# Mutations in a minibinder against a GIY-YIG domain-containing protein

The binder covers a largely hydrophobic patch of β-strands on its target, a GIY-YIG domain-containing protein from Dehalococcoidia, together with the adjoining loops. All structures and effects on binding described here are computed predictions, not laboratory measurements.

Target sequence: MEWCQIEWKGYYPISTNLTIPSSVNGSGIYAIYEGSGRTPQKLLYIGETYQQTFSQRLKQHQRQWLYKIDTKLLVAFGQVNLPKGTRISIERILDIESCFIYELRPPYNNMSKNGHCGRDFLIFNLGKIGVMNKVICADNKLIKLIKASNK

Starting binder, 76 residues: ERRRERRRFDYLMRRAIDYPLSWKQVLAFVLYLANSSDDDDDEPDEEALESWADSYTDEEVMAVAARSLRKRRRRR

The predicted pose of the binder on its target:
């Protein structure tokens, strides 16, 4: 098992013009919410960006499913921070994304019948985390332990 | 749960990334912080640590976390 932090920045409105701040570049995770005003209320989708831009990914979602939703749509972008001496990679980003999808089960994500495949991450969400848990992990025994200690 | 607890968690986690900590050390640190009380002796929740210790002893995990905390406080 590895660990990381995700520093979340948001919440940005998703408009028909798909306007995204250019300052949110790089390797990361994003979260799409349904909300009211600038307040996220329901997590809809978790995605990753490694080789595509955020704009390219959001444009695909707009064509596929986002256009059908009449309520306010918001996005937050998560910068993946790895412990000193650990390098970012596509494999790590995909494993982290899979941990989010497994734990949070967003309605617009597809999950393999086998659930989470790959390495587990103990993930700490910081910043603009919306309605997500502060701690994400695909290990159900470990996440139950963390929740029990916090009562 | 309040904004104060969230700020403390975020602050400490941001600092933890700069240390070469394993996931077990970070977990022990989080459990230590989650169970800390201003009025108590700052002991971790032993039930949670015992449940986790199926892989490791509570003393091993806590010794590593305590060592990391002493390094952070070092050298006044």
């Amino acid at each position: 098992m590895e660990w990381c932090q995700i520093e979340w920045k948001g919440y940005y409105p998703i408009s028909t013009n798909l306007t995204i701040p250019s300052s949110v570049n790089g390797s990361g995770i994003y979260a799409i919410y349904e909300g009211s005003g600038r307040t996220p209320q329901k997590l809809l989708y978790i995605g990753e960006t490694y080789q595509q831009t955020f704009s390219q990914r959001l444009k695909q979602h707009q064509r596929q499913w986002l256009y059908k939703i009449d309520t306010k749509l918001l996005v937050a972008f998560g910068q993946v921070n790895l412990p000193k001496g650990t390098r970012i990679s596509i494999e790590r980003i995909l494993d982290i994304e899979s941990c989010f999808i497994y734990e949070l089960r967003p309605p617009y994500n597809n999950m393999s019948k086998n659930g989470h495949c790959g390495r587990d991450f103990l993930i700490f969400n910081l910043g603009k985390i919306g309605v997500m848990n502060k701690v994400i992990c695909a290990d159900n025994k470990l996440i139950k332990l963390i929740k029990a200690s916090n009562k | 749960e309040r904004r104060r607890e969230r700020r403390r968690f975020d602050y400490l986690m941001r600092r933890a990334i700069d240390y070469p900590l394993s996931w077990k050390q970070v977990l022990a640190f989080v459990l230590y912080l989650a169970n800390s009380s201003d009025d108590d002796d700052d002991e971790p929740d032993e039930e949670a640590l015992e449940s986790w210790a199926d892989s490791y002893t509570d003393e091993e995990v806590m010794a590593v976390a305590a060592r990391s905390l002493r390094k952070r406080r070092r050298r006044r």

Initially, binder Phe9, Met13, Ile17, Trp23 and Val26 lie across a surface that includes target Trp3, Phe124 and Leu126, while binder Arg14 pairs with target Glu7. Each candidate carries mutations in the binder and is compared with the template, the best design so far.

## Ile17 to Pro and Val26 to Pro

It seems that Ile17 to Pro and Val26 to Pro, placed together in the template, are unfavorable to predicted binding. Both original residues touch target Trp3, and Ile17 forms a backbone hydrogen bond with target Lys84. The candidate cannot be placed reliably, perhaps because proline disrupts helices.

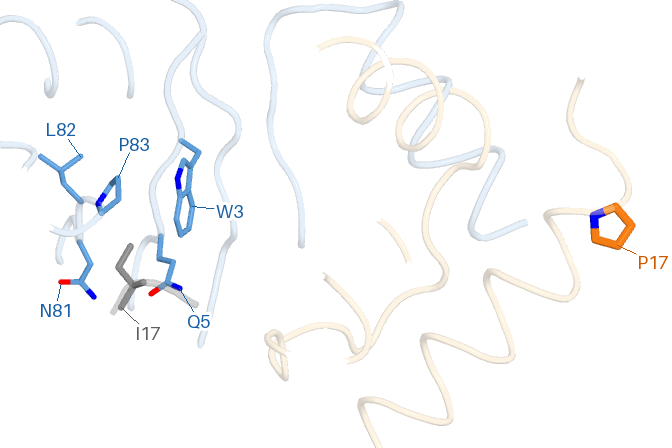
Ile17 (gray) to Pro (orange), overlaid on the earlier pose, with target Trp3, Gln5 and Leu82 in blue. Here and below, any dashes link polar atoms that lie close in one sampled model; a bond that most other predictions lack is treated as absent in the text.

## Arg14 to Tyr and Trp23 to Phe

With Arg14 to Tyr and Trp23 to Phe, predicted binding goes down. The mutations remove the charge that pairs with target Glu7 and shrink the ring against target Met1 and Trp3. The resulting pose is uncertain, and either loss could be responsible.

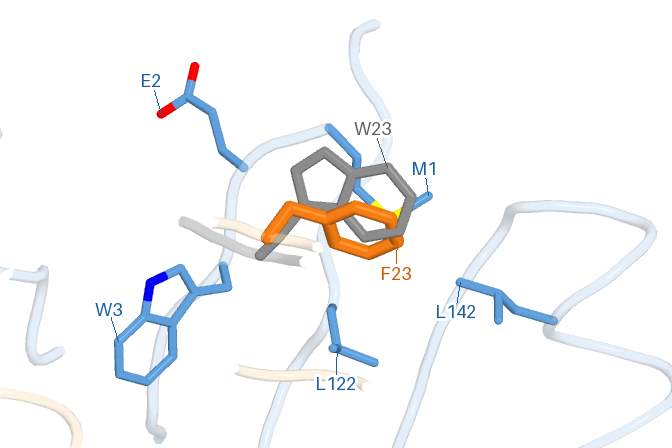
Trp23 to Phe, with target Met1, Trp3 and Leu122.

## Asp10 to Met

If the binder is given Asp10 to Met, it is expected to bind worse. Aspartate rests against target Leu126, which might seem to suit methionine, yet no dependable pose emerges. That contact does not explain the decline.

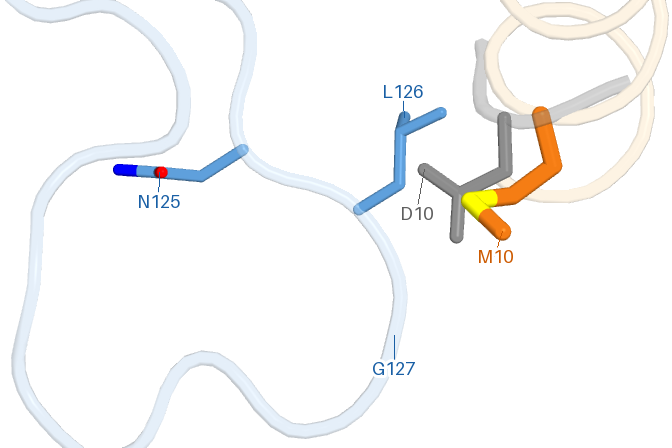
Asp10 to Met, with target Asn125, Leu126 and Gly127.

## Leu21 to Gln

Within the binder, Leu21 to Gln decreases predicted affinity. This loop residue hydrogen-bonds to target Trp3 through its backbone, which glutamine could also do. The candidate's placement is nevertheless uncertain, so leucine may help shape the loop.

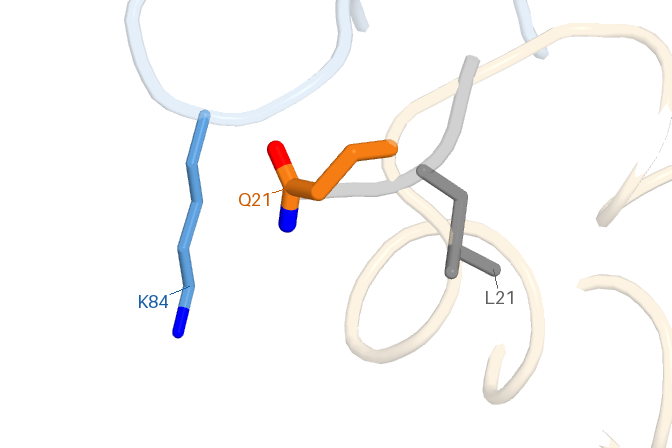
Leu21 to Gln, with target Lys84.

## Leu27 to Gln

Leu27 to Gln appears unfavorable to modelled binding. Leucine only grazes target Leu122 and Leu142, but the candidate has no reliable pose. A polar amide may suit these hydrophobic surroundings poorly, or disturb the binder's own packing.

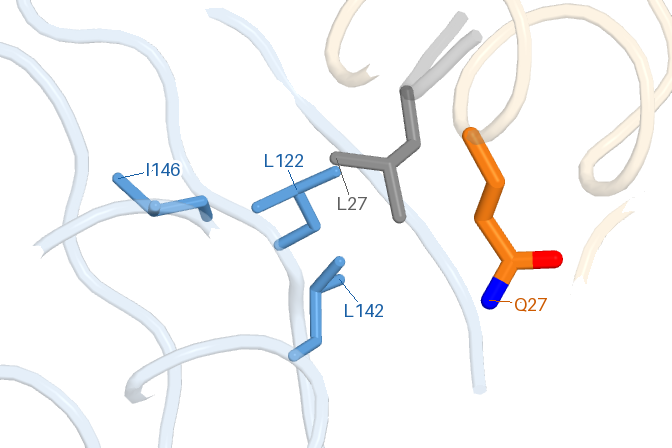
Leu27 to Gln, with target Leu122, Leu142 and Ile146.

## Met13 to Ile

With Met13 to Ile, predicted binding goes up. Isoleucine keeps methionine's contacts with target Phe124 and Leu126 and adds target Gln5. Its compact, β-branched side chain plausibly fits this strand surface more closely. The candidate becomes the template.

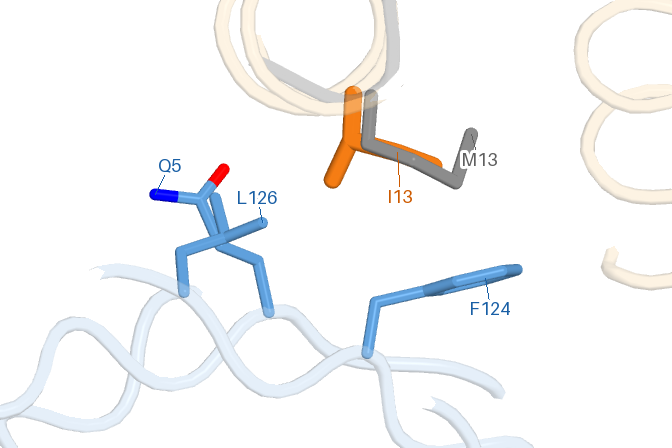
Met13 to Ile, with target Gln5, Phe124 and Leu126.

## Ile13 to Met and Ile17 to Arg

Given Ile13 to Met and Ile17 to Arg, the binder is expected to bind worse. The pair reverses the preceding mutation and puts a long, charged side chain where Ile17 meets target Trp3, Asn81, Leu82 and Pro83. The pose is doubtful, and the effects are not separated here.

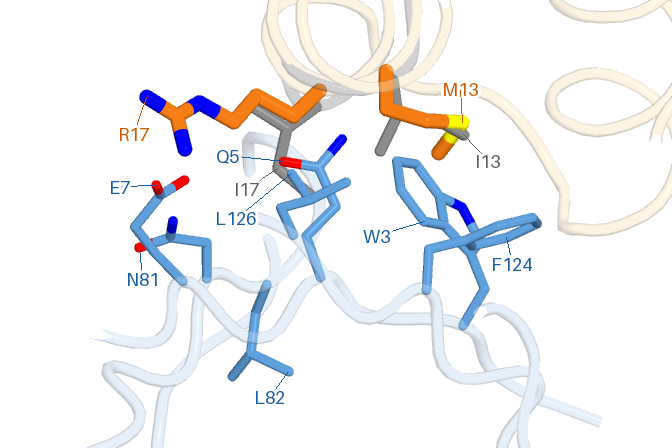
Ile13 to Met and Ile17 to Arg, with target Trp3, Leu82 and Phe124.

## Arg6 to Glu and Ile17 to Ala

Together, Arg6 to Glu and Ile17 to Ala increase computed affinity. Position 6 has no persistent target contact before or after. Ala17 keeps the backbone bond to target Lys84 but gives up isoleucine's packing, and binder Trp23 loses contact with target Leu122. These contacts do not account for the gain, and neither mutation can be credited alone. Both enter the template.

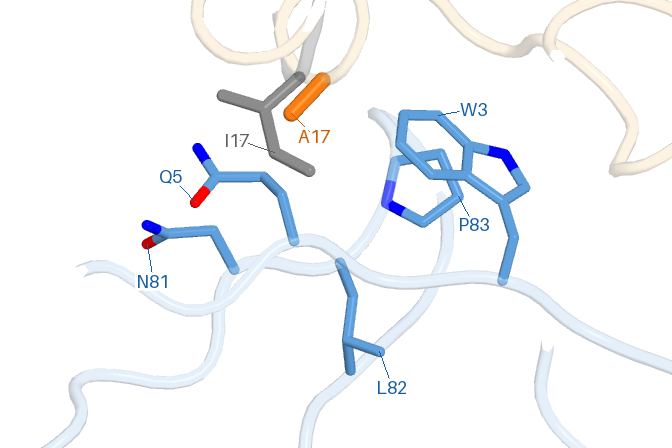
Ile17 to Ala, with target Trp3, Asn81, Leu82 and Pro83.

## Ile13 to Pro and Ala17 to Gln

It seems that Ile13 to Pro with Ala17 to Gln is highly unfavorable to predicted binding. In the template, Ile13 sits on target Gln5, Phe124 and Leu126, and Ala17 bonds to target Lys84; the candidate has no trustworthy placement. Proline may distort the first helix, and glutamine may also contribute.

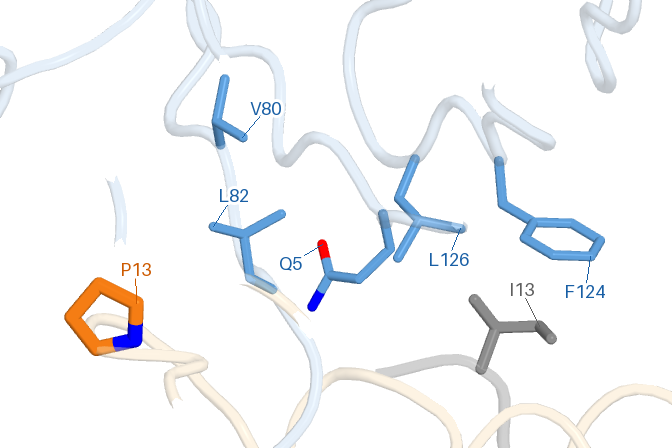
Ile13 to Pro, overlaid on the earlier pose, with target Gln5, Phe124 and Leu126.

## Arg72 to Tyr

With Arg72 to Tyr, modelled binding rises. Arginine hydrogen-bonds to the backbone of target Lys151, whereas tyrosine lies against target Lys134 and Val135 and pairs with their backbones. Binder Arg73 also gains a salt bridge to target Glu103, a backbone hydrogen bond to target Asn133 and contact with target Ile146. The ring may help seat the fourth helix, and the mutation is carried forward.

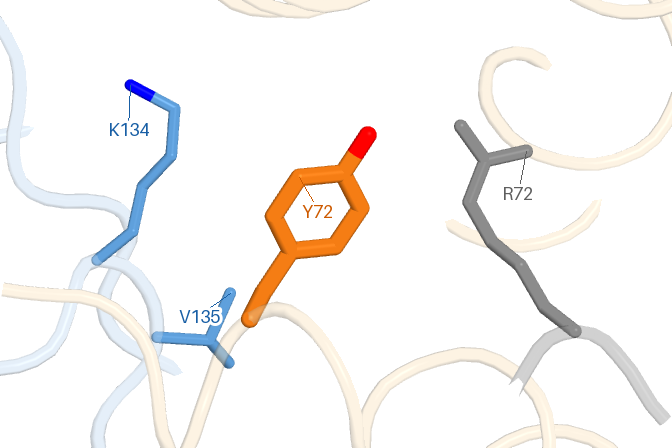
Arg72 to Tyr, with the old binder overlaid on the new pose beside target Lys134 and Val135.

## Pro20 to Gly

If the binder is given Pro20 to Gly, it is predicted to bind worse. Proline rests on target Lys84, which glycine scarcely reaches. Binder Tyr19 loses its backbone bond to that lysine, although binder Ala17 gains contact with target Trp3. Proline's rigidity probably holds the loop in position.

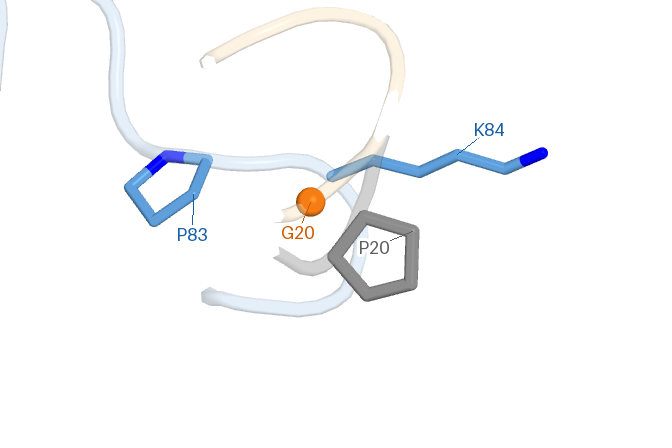
Pro20 to Gly, with target Pro83 and Lys84.

## Phe9 to Trp

Within the binder, Phe9 to Trp leaves predicted affinity about the same. The larger ring retains target Phe124 but loses target Lys134, and the salt bridge from binder Glu59 to target Lys141 disappears. Either aromatic seems adequate, and the template keeps phenylalanine.

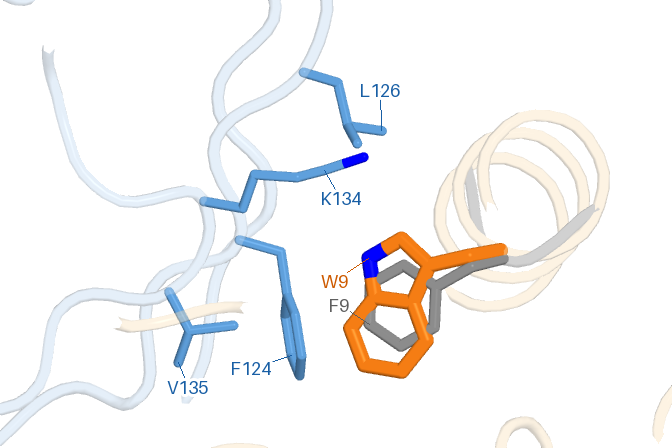
Phe9 to Trp, with target Phe124, Leu126 and Lys134.

## Ile13 to Met

Ile13 to Met, placed alone in the template, appears unfavorable to computed binding. Methionine trades target Gln5 for Trp3. Binder Ala17 picks up target Gln5, but binder Ala16, Val26 and Glu59 lose target Trp3, Phe124 and Lys141, respectively. The longer side chain may unsettle the surrounding fit.

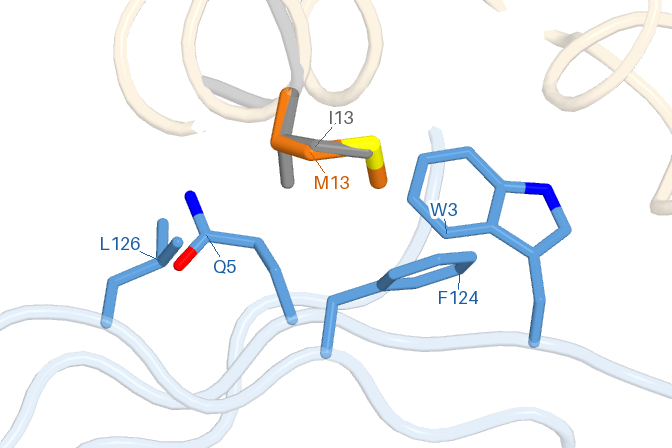
Ile13 to Met, with target Trp3, Gln5, Phe124 and Leu126.

## Arg75 to Tyr

With Arg75 to Tyr, predicted binding stays roughly level. Arginine only brushes target Met132 and Asn133, and tyrosine makes no lasting contact, so little seems to be at stake. The template keeps arginine.

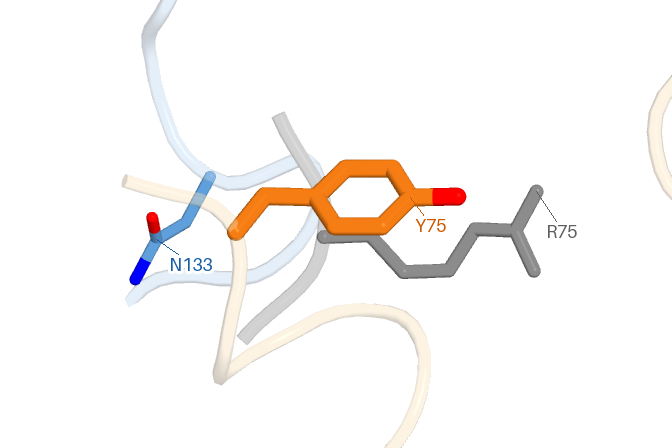
Arg75 to Tyr, with target Asn133.

## Arg14 to Asn

Given Arg14 to Asn, the binder is expected to bind far worse. A hydrogen bond to target Gln5 replaces the salt bridge with target Glu7 and the packing against target Leu126. Binder Tyr72 and Arg73 also lose backbone bonds to target Val135 and Asn133, respectively. Arginine's charge and reach probably both matter.

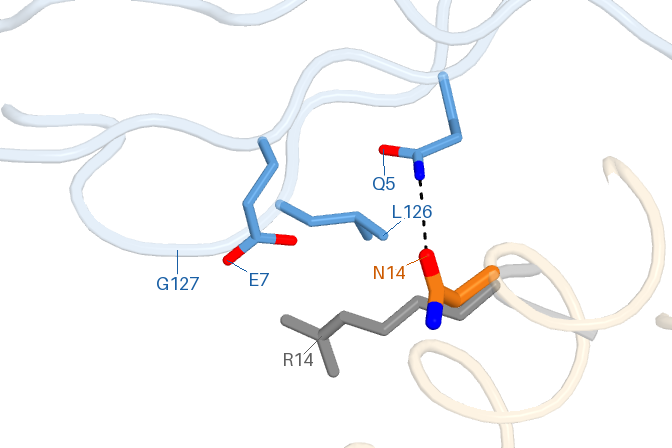
Arg14 to Asn, with target Gln5, Glu7 and Leu126.

## Ser51 to Arg

Within the binder's third helix, Ser51 to Arg increases predicted affinity. Neither residue touches the target consistently, so the contacts offer no explanation. The mutation joins the template.

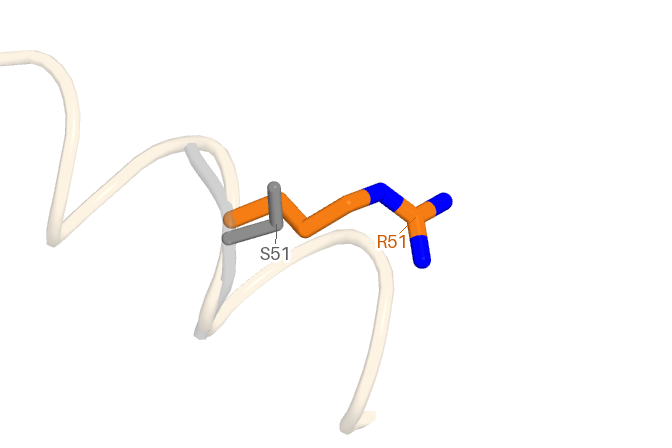
Ser51 to Arg, with no target residue near enough to be drawn.

## Leu21 to Gln in the current template

It seems that Leu21 to Gln, placed in this template, is strongly unfavorable to predicted binding. Leucine's backbone still bonds to target Trp3, and glutamine again leaves the pose unresolved. The repetition supports a structural role for leucine in the loop.

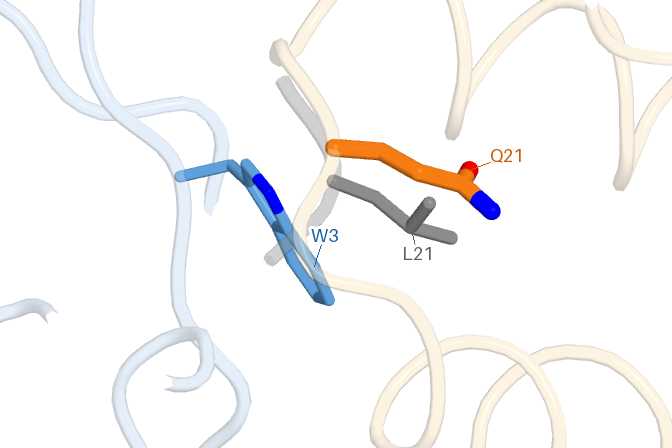
Leu21 to Gln, with target Trp3.

## Ile13 to Leu

With Ile13 to Leu, modelled binding falls sharply. Leucine retains target Phe124 but loses target Gln5 and Leu126. Binder Ala16 leaves target Trp3, and binder Tyr72 loses its backbone bonds to target Lys134 and Val135, although binder Arg70 gains contact with target Ser149. Because leucine and isoleucine are isomers, the position of the branch is the likely cause.

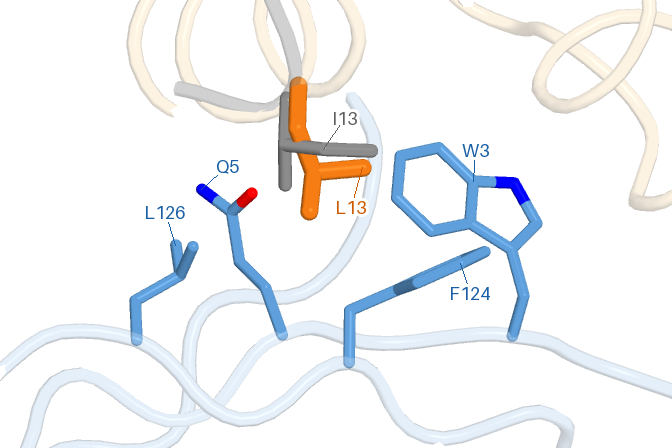
Ile13 to Leu, with target Trp3, Gln5, Phe124 and Leu126.

## The final design and what the target favors

The best design combines Arg6 to Glu, Met13 to Ile, Ile17 to Ala, Ser51 to Arg and Arg72 to Tyr. It is predicted to bind far better than the starting binder, with a confidently modelled interface.

Final sequence: ERRREERRFDYLIRRAADYPLSWKQVLAFVLYLANSSDDDDDEPDEEALERWADSYTDEEVMAVAARSLRKYRRRR

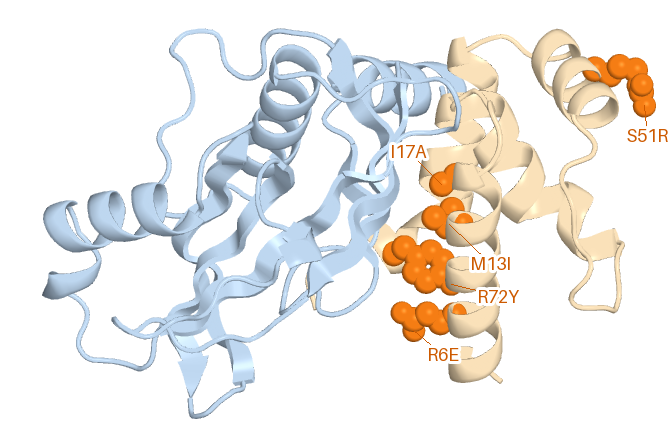
The final complex, with the target in pale blue, the binder in pale orange and the mutated side chains as orange spheres.

The predictions favor a closely fitted hydrophobic face over target Trp3, Phe124 and Leu126. Binder position 13 prefers isoleucine to methionine or leucine, position 9 accepts phenylalanine or tryptophan, and binder Ala16, Trp23 and Val26 cover target Trp3. Beside this patch, they favor binder Arg14 opposite target Glu7, and aspartate over methionine at position 10. In the final model, binder Asp10 and Glu6 form salt bridges with target Lys134, although Glu6 is assessed only together with Ala17.

Backbone hydrogen bonds extend the interface. The predictions favor keeping Pro20 and Leu21 in the binder loop that meets target Lys84 and Trp3, and placing binder Tyr72 against target Lys134 and Val135. They also favor binder Arg51, for no evident reason. They count against prolines in the interface helices (tested only in paired mutations), glycine at position 20, glutamine at 21 or 27, and a short, neutral side chain at 14.